Antibody substitutions against the SAM domain of mouse Kazrin

The starting design is an antibody Fv set against a largely helical face of the mouse Kazrin SAM domain. All structures and binding effects here come from computation, with nothing measured. Residues are numbered sequentially along each chain, not by an antibody convention.

Target: DHHWVAKAWLNDIGLSQYSQAFQNHLVDGRMLNSLMKRDLEKHLNVSKKFHQVSILLGIELLYQV

Starting design: VH: QVQLVQSGAEVKKPGSSVKVSCKASGGSAGDYVISWVRQAPGQGLEWMGWILIFNGLKNYAQKFQGRVIITADESSNTAYMELNSLKSEDTAVYYCAKTIDDDDDDEKESYTLAFDIWGQGTMVTVSS VL: DIVLTQTPLSLPVSLGDQASISCRSSQSVVDRFGNTLLHWYLQKPGQSPKLLIYKVSNRASGVPDRFSGSGSGTDFTLKISRVEAEDLGVYFCSQDGRGRPVTFGAGTKLELK

Structure prediction before any mutation:
Amino acid sequence: DHHWVAKAWLNDIGLSQYSQAFQNHLVDGRMLNSLMKRDLEKHLNVSKKFHQVSILLGIELLYQV
Amino acid sequence: QVQLVQSGAEVKKPGSSVKVSCKASGGSAGDYVISWVRQAPGQGLEWMGWILIFNGLKNYAQKFQGRVIITADESSNTAYMELNSLKSEDTAVYYCAKTIDDDDDDEKESYTLAFDIWGQGTMVTVSS
Amino acid sequence: DIVLTQTPLSLPVSLGDQASISCRSSQSVVDRFGNTLLHWYLQKPGQSPKLLIYKVSNRASGVPDRFSGSGSGTDFTLKISRVEAEDLGVYFCSQDGRGRPVTFGAGTKLELK
Repeated sequence: DHHWVAKAWLNDIGLSQYSQAFQNHLVDGRMLNSLMKRDLEKHLNVSKKFHQVSILLGIELLYQV
Repeated sequence: QVQLVQSGAEVKKPGSSVKVSCKASGGSAGDYVISWVRQAPGQGLEWMGWILIFNGLKNYAQKFQGRVIITADESSNTAYMELNSLKSEDTAVYYCAKTIDDDDDDEKESYTLAFDIWGQGTMVTVSS
Repeated sequence: DIVLTQTPLSLPVSLGDQASISCRSSQSVVDRFGNTLLHWYLQKPGQSPKLLIYKVSNRASGVPDRFSGSGSGTDFTLKISRVEAEDLGVYFCSQDGRGRPVTFGAGTKLELK
């Protein structure tokens, strides 16, 4: 659910400043799992490297089974 | 360049707990993924978990789940590892280590847990 | 957990020799983007480990070009083209297959004959 990603999940990892960009691009769980560093930078305005790292590690935790 | 400085050696009784600190300096505050890795005397390396200092996001090795608590204080740029219910087999040098900044911004690059900066190590001795 | 098996456990050399150290993984260490997450460290006596090679073949900053890494699948090799005294110590491989715990090989001691 792209609303959950933009509003709940990003807030939980301390990166809610990116909520609008993620919402505008309708980033849901499937899209979230396919994001690379370049996608974050070029399309979601996540240019700060450790914010990129936090998102990527956060995705790993979400899909850990 | 980033440096990781750990708290001093500890001698503990079985059943007690230890908390080791790891202060990062010389870089941007909060820009670290810190792992804890231990090494028993004469033995190899054993990963315990990682934490992102920025937001406290963390993951533990299953072996240590329930006994280890890894925390961070962003304001002091310090990570902590607490190991509870100590046993003699927990005698080891405990290292903190920083994940490499992969400076290649190639579209194919993903995050990896390769440790380019290590603390000096903290010897924890558990004996009766 | 992914097991990393290093061979040999001890490698006696003379200075100037070529040295080759093997690391085999029990499972694939390739992430979903095709990166192979296999790394090499050197630990000299009394010191913390030092990163040599990450992602199979990338030399870490300050690592001389006499060190090279290669491999694919589950079989990986670290080579030292001309061993120098500062290269003596214990070499570890490691992997961080995403979503699995980081694991290390048991080590290969590079020592003088």

Heavy-chain CDR-H1 and CDR-H2 cover a hydrophobic stretch that includes target L15, F50, L57 and L61. The acidic CDR-H3 reaches target R38 and K49, while the light chain meets target N33, M36 and E60. Each variant is built from, and compared with, the best design so far, called the incumbent.

1. Q: Heavy-chain K108, in CDR-H3, only grazes target M36. What does K108->N do? A: The modelled interaction is essentially unchanged, and the incumbent stays. The asparagine rests against M36, but neither this contact nor the loss of a positive charge seems to matter much.

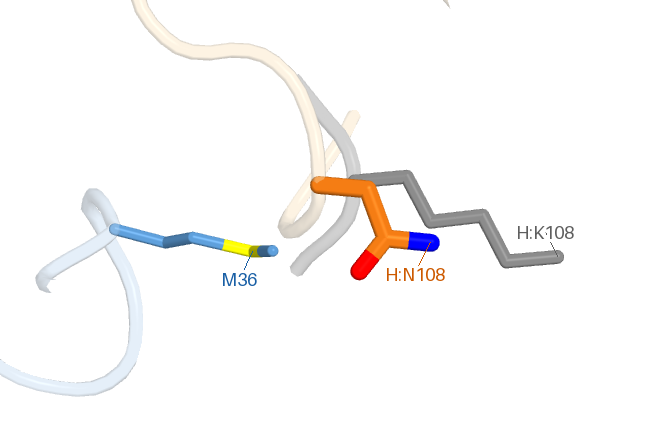
Heavy-chain K108->N beside target M36, with the old side chain gray, the new one orange and target residues blue. Throughout, dashed lines are the polar contacts of just the one model drawn; some don't hold up in repeat predictions, and the text doesn't count them.

2. Q: Heavy-chain G56 (CDR-H2), heavy-chain S110 (CDR-H3) and light-chain V29 (CDR-L1) have no lasting contact with the target. What follows from heavy-chain G56->S/S110->T with light-chain V29->L? A: The modelled interaction gets stronger, and this variant becomes the incumbent. Of the new residues, only T110 reaches the target, lying against L56. Its added methyl group may suit that leucine, though the others could help by shaping their loops.

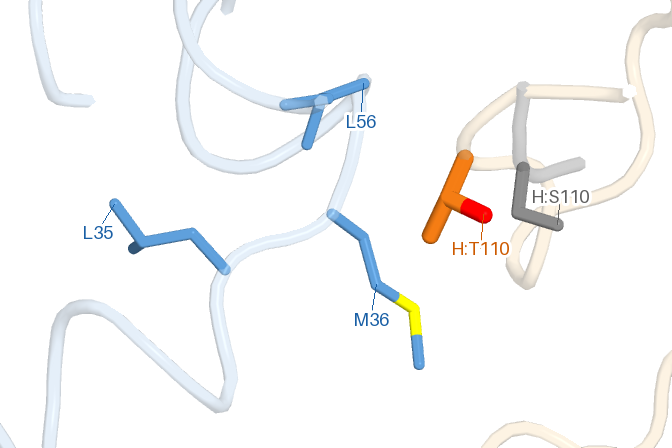
Heavy-chain S110->T with target L35, M36 and L56.

3. Q: Heavy-chain N55 hydrogen-bonds to target S54 and the I13 backbone, heavy-chain D103 forms a salt bridge with target K49, and light-chain R32 engages target N33 and E60. How does heavy-chain N55->T/D103->Y with light-chain R32->H fare? A: A much weaker modelled interaction results, so the incumbent stands. Y103 spreads across target K37, K49, Q52, V53 and L56, but T55 merely leans on target F50, and H32 keeps only the bond to the N33 backbone. The lost hydrogen bonds and salt bridges probably outweigh the added packing.

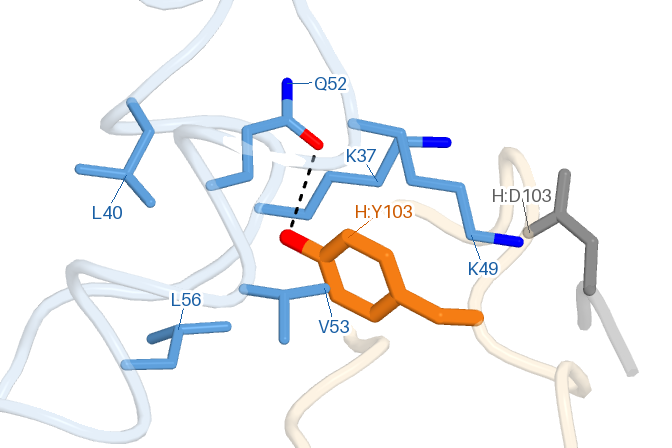
Heavy-chain D103->Y with target K37, K49, Q52, V53 and L56, the old binder overlaid on the new pose.

4. Q: On the heavy chain, F54 lies against target L15 and F50, N59 touches target L61 and hydrogen-bonds to Q64, and E109 brushes target K37. What comes of F54->Q/N59->Q/E109->L? A: The modelled interaction weakens, and the variant is dropped. L109 nestles among target M36, K37, L40 and L56, but position 54 loses L15 and position 59 loses its hydrogen bond. Putting a polar amide on a hydrophobic patch is one plausible cost.

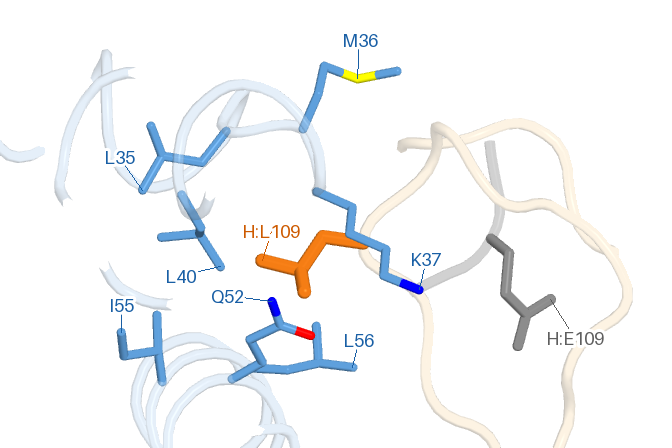
Heavy-chain E109->L with target M36, K37, L40 and L56, the old binder overlaid on the new pose.

5. Q: In CDR-H3, heavy-chain D103 pairs with target K49, and D104 skims target K37. What if they become aromatic, as D103->W/D104->Y? A: The modelled interaction gets far weaker, leaving the incumbent in place. W103 settles on target V53 and L57, and Y104 on V53 and L56. The salt bridge goes, as does heavy-chain V33's contact with target L57, so the rings may be displacing existing packing.

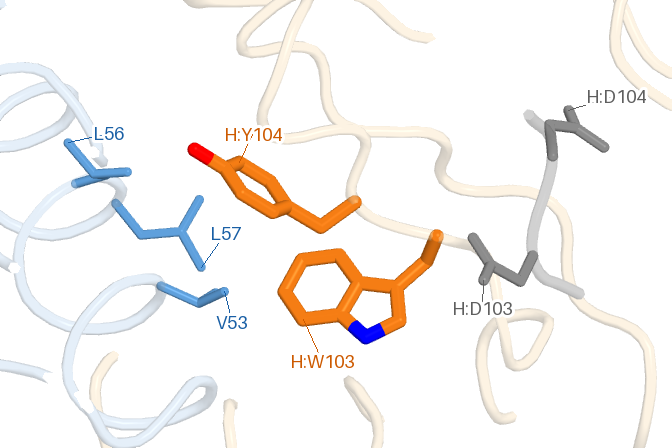
Heavy-chain D103->W/D104->Y with target V53, L56 and L57, the old binder overlaid on the new pose.

6. Q: Heavy-chain K58 sits at the fringe of target L61, while heavy-chain Y111 covers target L56, L57 and E60. What is the effect of K58->V/Y111->F? A: The incumbent stays, because the modelled interaction is weaker. V58 remains peripheral, and F111 shifts to target V53 and L57, leaving L56 and E60. The tyrosine hydroxyl may help hold the ring near the glutamate, although this pair does not isolate it.

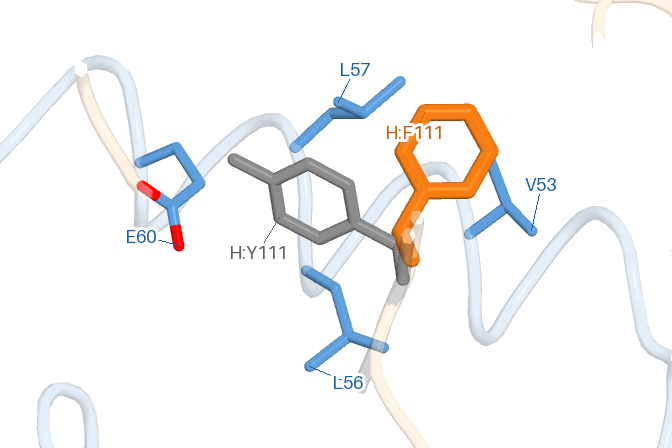
Heavy-chain Y111->F with target V53, L56, L57 and E60.

7. Q: Heavy-chain V33 contacts target L57, heavy-chain F54 target L15 and F50, and heavy-chain E107 target R38. Where does V33->L/F54->Y/E107->Y lead? A: It leads to a weaker modelled interaction and is set aside. L33 still meets target L57. Y54 keeps F50 and hydrogen-bonds to target H51 but leaves L15, while Y107 loses steady touch with the target. Either loss could be responsible.

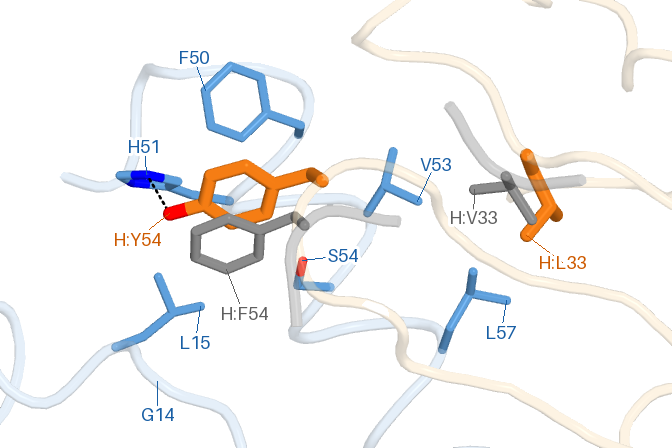
Heavy-chain V33->L/F54->Y with target L15, F50, H51 and L57.

8. Q: What does heavy-chain F54->E do alone, replacing the ring that lies against target L15 and F50? A: The modelled interaction gets weaker, and F54 is retained. The glutamate reaches F50 but not L15. Here the cost belongs to one substitution, probably because a charged group covers this nonpolar patch poorly.

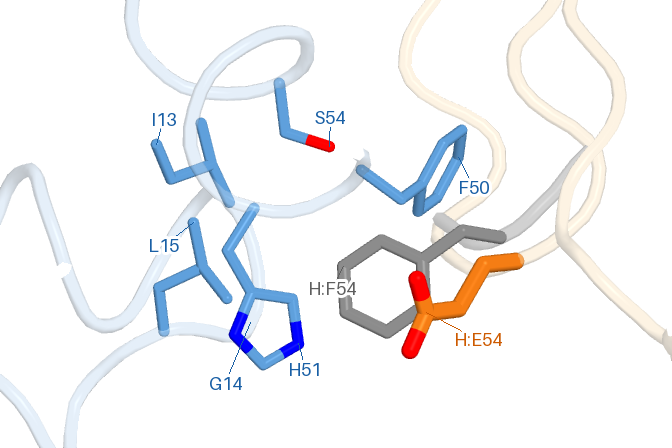
Heavy-chain F54->E with target L15, F50, H51 and S54.

9. Q: Heavy-chain N59 meets target L61 and Q64, heavy-chain E107 lies along target R38, and light-chain G99 bonds to target E60 through its backbone. How about heavy-chain N59->W/E107->R with light-chain G99->Y? A: This combination weakens the modelled interaction and is not kept. W59 and Y99 preserve the old contacts, and Y99 adds target N33 and Y63. R107, however, hardly reaches R38, and repulsion between the arginines may contribute.

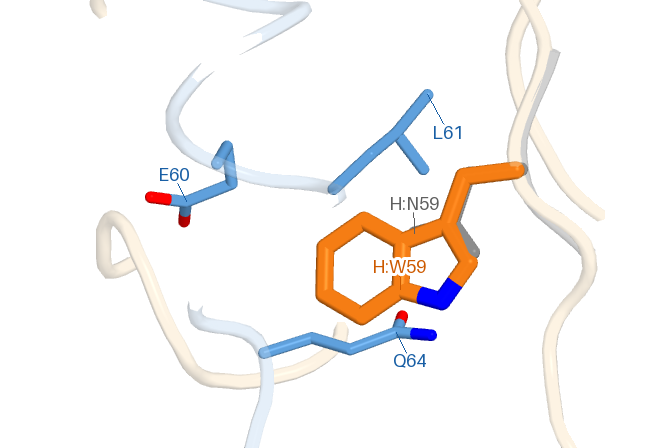
Heavy-chain N59->W with target E60, L61 and Q64.

10. Q: Heavy-chain N55 hydrogen-bonds to target S54 and the backbone of I13. What happens with N55->R alone? A: The modelled interaction becomes much weaker, so N55 stays. The arginine bonds to target H51 instead, and neighbouring heavy-chain F54 comes off target L15. The compact amide seems to fit a spot that the long side chain cannot, helping to position the CDR-H2 tip.

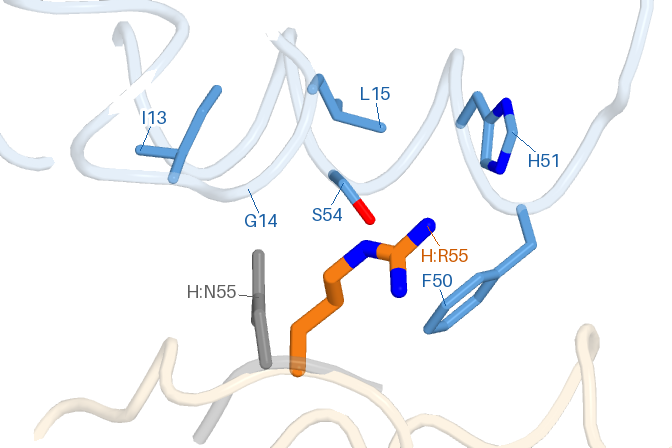
Heavy-chain N55->R with target I13, L15, H51 and S54.

11. Q: Light-chain V102, in CDR-L3, makes no regular contact with the target. What does V102->P bring? A: It strengthens the modelled interaction, giving a new incumbent. The proline also stays clear of the target, but light-chain R98 gains a hydrogen bond to the target N33 backbone. Proline restricts backbone motion and may hold the loop in a useful shape.

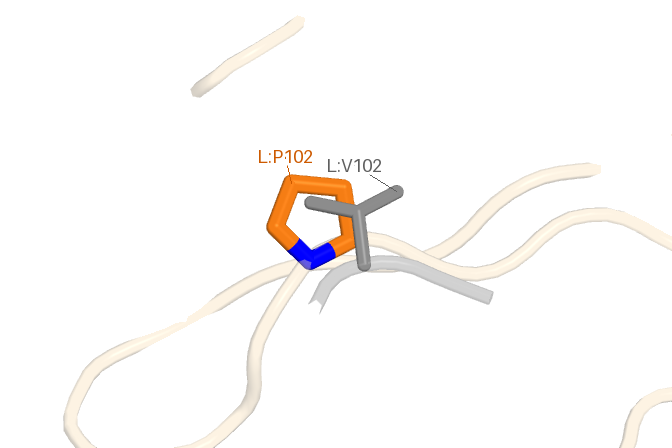
Light-chain V102->P, with no target residue near enough to be drawn.

12. Q: Heavy-chain F54 now touches target L15, F50 and S54, while heavy-chain E107 lies against target R38 and shares a backbone hydrogen bond with it. How do the conservative substitutions F54->Y/E107->D fare? A: The modelled interaction gets far weaker, and both are discarded. Y54 trades its packing for a hydrogen bond to the target G14 backbone, and D107 only grazes target M36 and R38. The hydroxyl may redirect the ring, and aspartate may be too short despite keeping the charge.

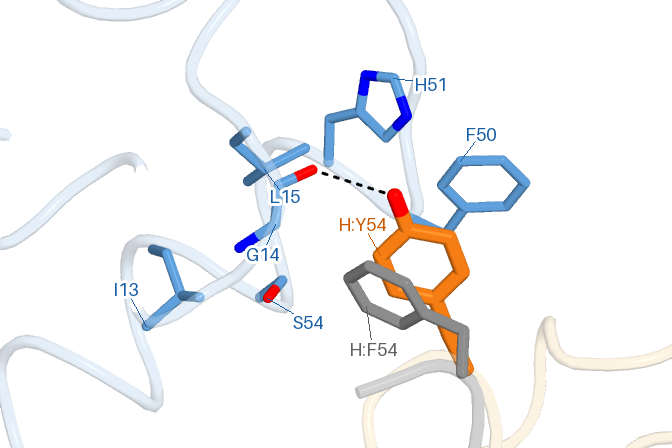
Heavy-chain F54->Y with target G14, L15, F50 and S54.

13. Q: On the heavy chain, F54 covers target L15, F50 and S54, L57 touches target I13 and L61, and Y111 lies over target L56 and L57 while hydrogen-bonding to E60. What does F54->K/L57->W/Y111->E do? A: The incumbent remains, as the modelled interaction is far weaker. The variant cannot be placed reliably, so its contacts are unknown. Charges on hydrophobic surface and a bulky tryptophan are all possible causes.

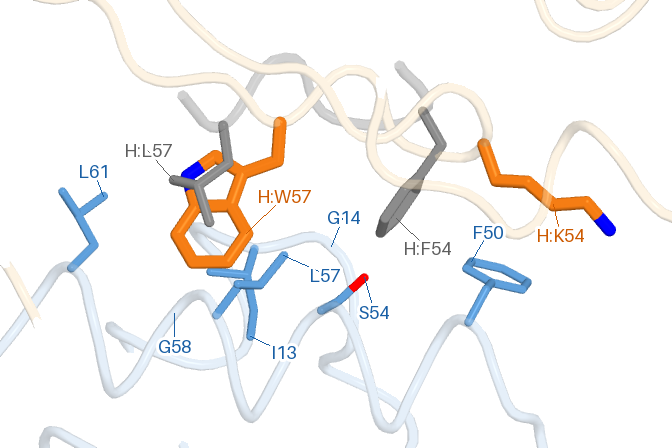
Heavy-chain F54->K/L57->W with target I13, F50, S54, L57 and L61.

14. Q: Heavy-chain T110 now only brushes target K37 and L56, and light-chain L29 has no stable contact. What if heavy-chain T110->S and light-chain L29->V restore the starting residues? A: The modelled interaction weakens sharply, and the reversal is rejected. Neither restored residue holds the target, and heavy-chain D31 loses a salt bridge to target K48, among other shifts. At least one of T110 and L29 appears to matter, perhaps through loop support, since direct contacts explain little.

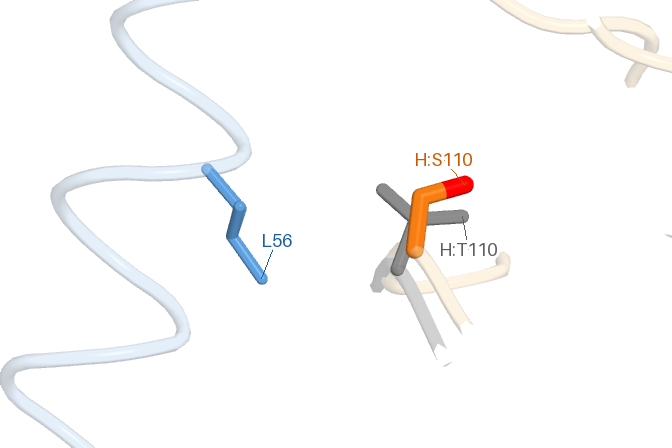
Heavy-chain T110->S beside target L56.

15. Q: Heavy-chain F54 rests on target L15, F50 and S54, and light-chain R32 hydrogen-bonds to target N33. What follows from heavy-chain F54->V with light-chain R32->F? A: A far weaker modelled interaction follows, and the incumbent holds. No trustworthy arrangement of the complex emerges. Valine may be too small for the patch, and phenylalanine cannot replace arginine's side-chain hydrogen bonds, but the effects cannot be separated.

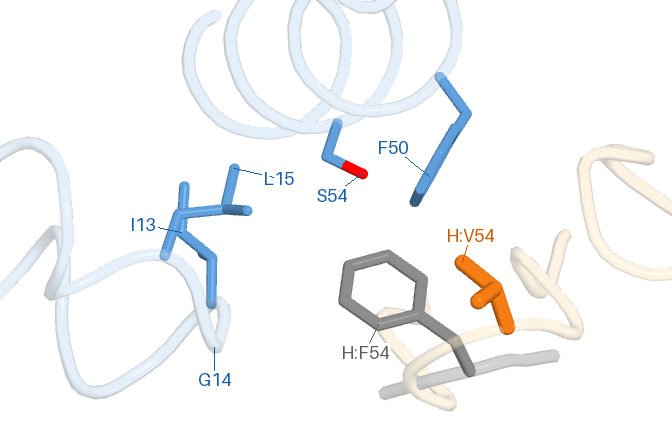
Heavy-chain F54->V with target L15, F50 and S54.

16. Q: Heavy-chain E109 just reaches target K37, and light-chain L37, in CDR-L1, has no persistent contact. What comes of heavy-chain E109->S with light-chain L37->Y? A: The modelled interaction gets stronger, and the variant takes over as incumbent. S109 forms a backbone-to-backbone hydrogen bond with K37, while Y37 stays off the target. The smaller serine may let CDR-H3 approach more closely, though the tyrosine could contribute indirectly.

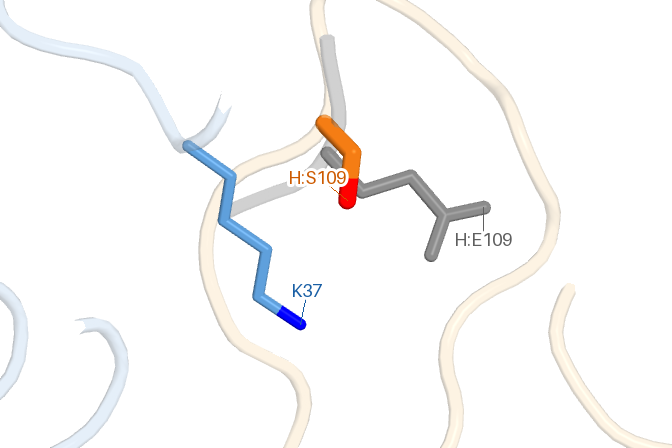
Heavy-chain E109->S beside target K37.

This last incumbent is the best design overall, carrying heavy-chain G56->S/E109->S/S110->T and light-chain V29->L/L37->Y/V102->P. Its modelled interaction is far stronger than the starting design's, and its interface is predicted with confidence.

Final design: VH: QVQLVQSGAEVKKPGSSVKVSCKASGGSAGDYVISWVRQAPGQGLEWMGWILIFNSLKNYAQKFQGRVIITADESSNTAYMELNSLKSEDTAVYYCAKTIDDDDDDEKSTYTLAFDIWGQGTMVTVSS VL: DIVLTQTPLSLPVSLGDQASISCRSSQSLVDRFGNTYLHWYLQKPGQSPKLLIYKVSNRASGVPDRFSGSGSGTDFTLKISRVEAEDLGVYFCSQDGRGRPPTFGAGTKLELK

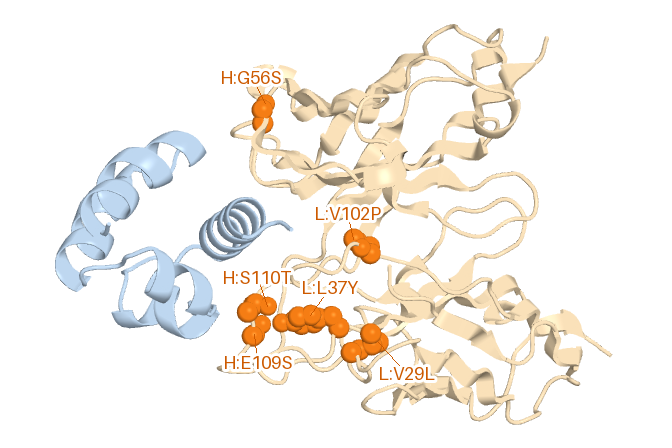
The whole final complex, with the target pale blue, the binder pale orange and side chains that differ from the start as orange spheres.

What does this target want from a binder? The predictions favor nonpolar cover for its hydrophobic face: heavy-chain F54 on target L15 and F50, with heavy-chain V33, W50, L52 and L57 gathered around target L57 and L61. Heavy-chain Y111 suits the border, laying its ring over target L56 and L57 and hydrogen-bonding to E60.

Around that core, they favor well-placed polar groups: the short amide of heavy-chain N55 at the target I13 backbone, heavy-chain D31 at target K48, the longer acid of heavy-chain E107 at target R38, and light-chain R32 and R98 at target N33. Backbone bonds join heavy-chain S109 to target K37 and light-chain G99 to target E60. The predicted gains come from residues that had little or no target contact, with light-chain P102 the only one shown to help alone.

The predictions argue against replacing heavy-chain F54 or N55. Variants that change heavy-chain E107, heavy-chain Y111 or light-chain R32, or put aromatics at heavy-chain D103, also fare worse, though always with other substitutions present. Added bulk that brings new contacts at the expense of established ones is not favored.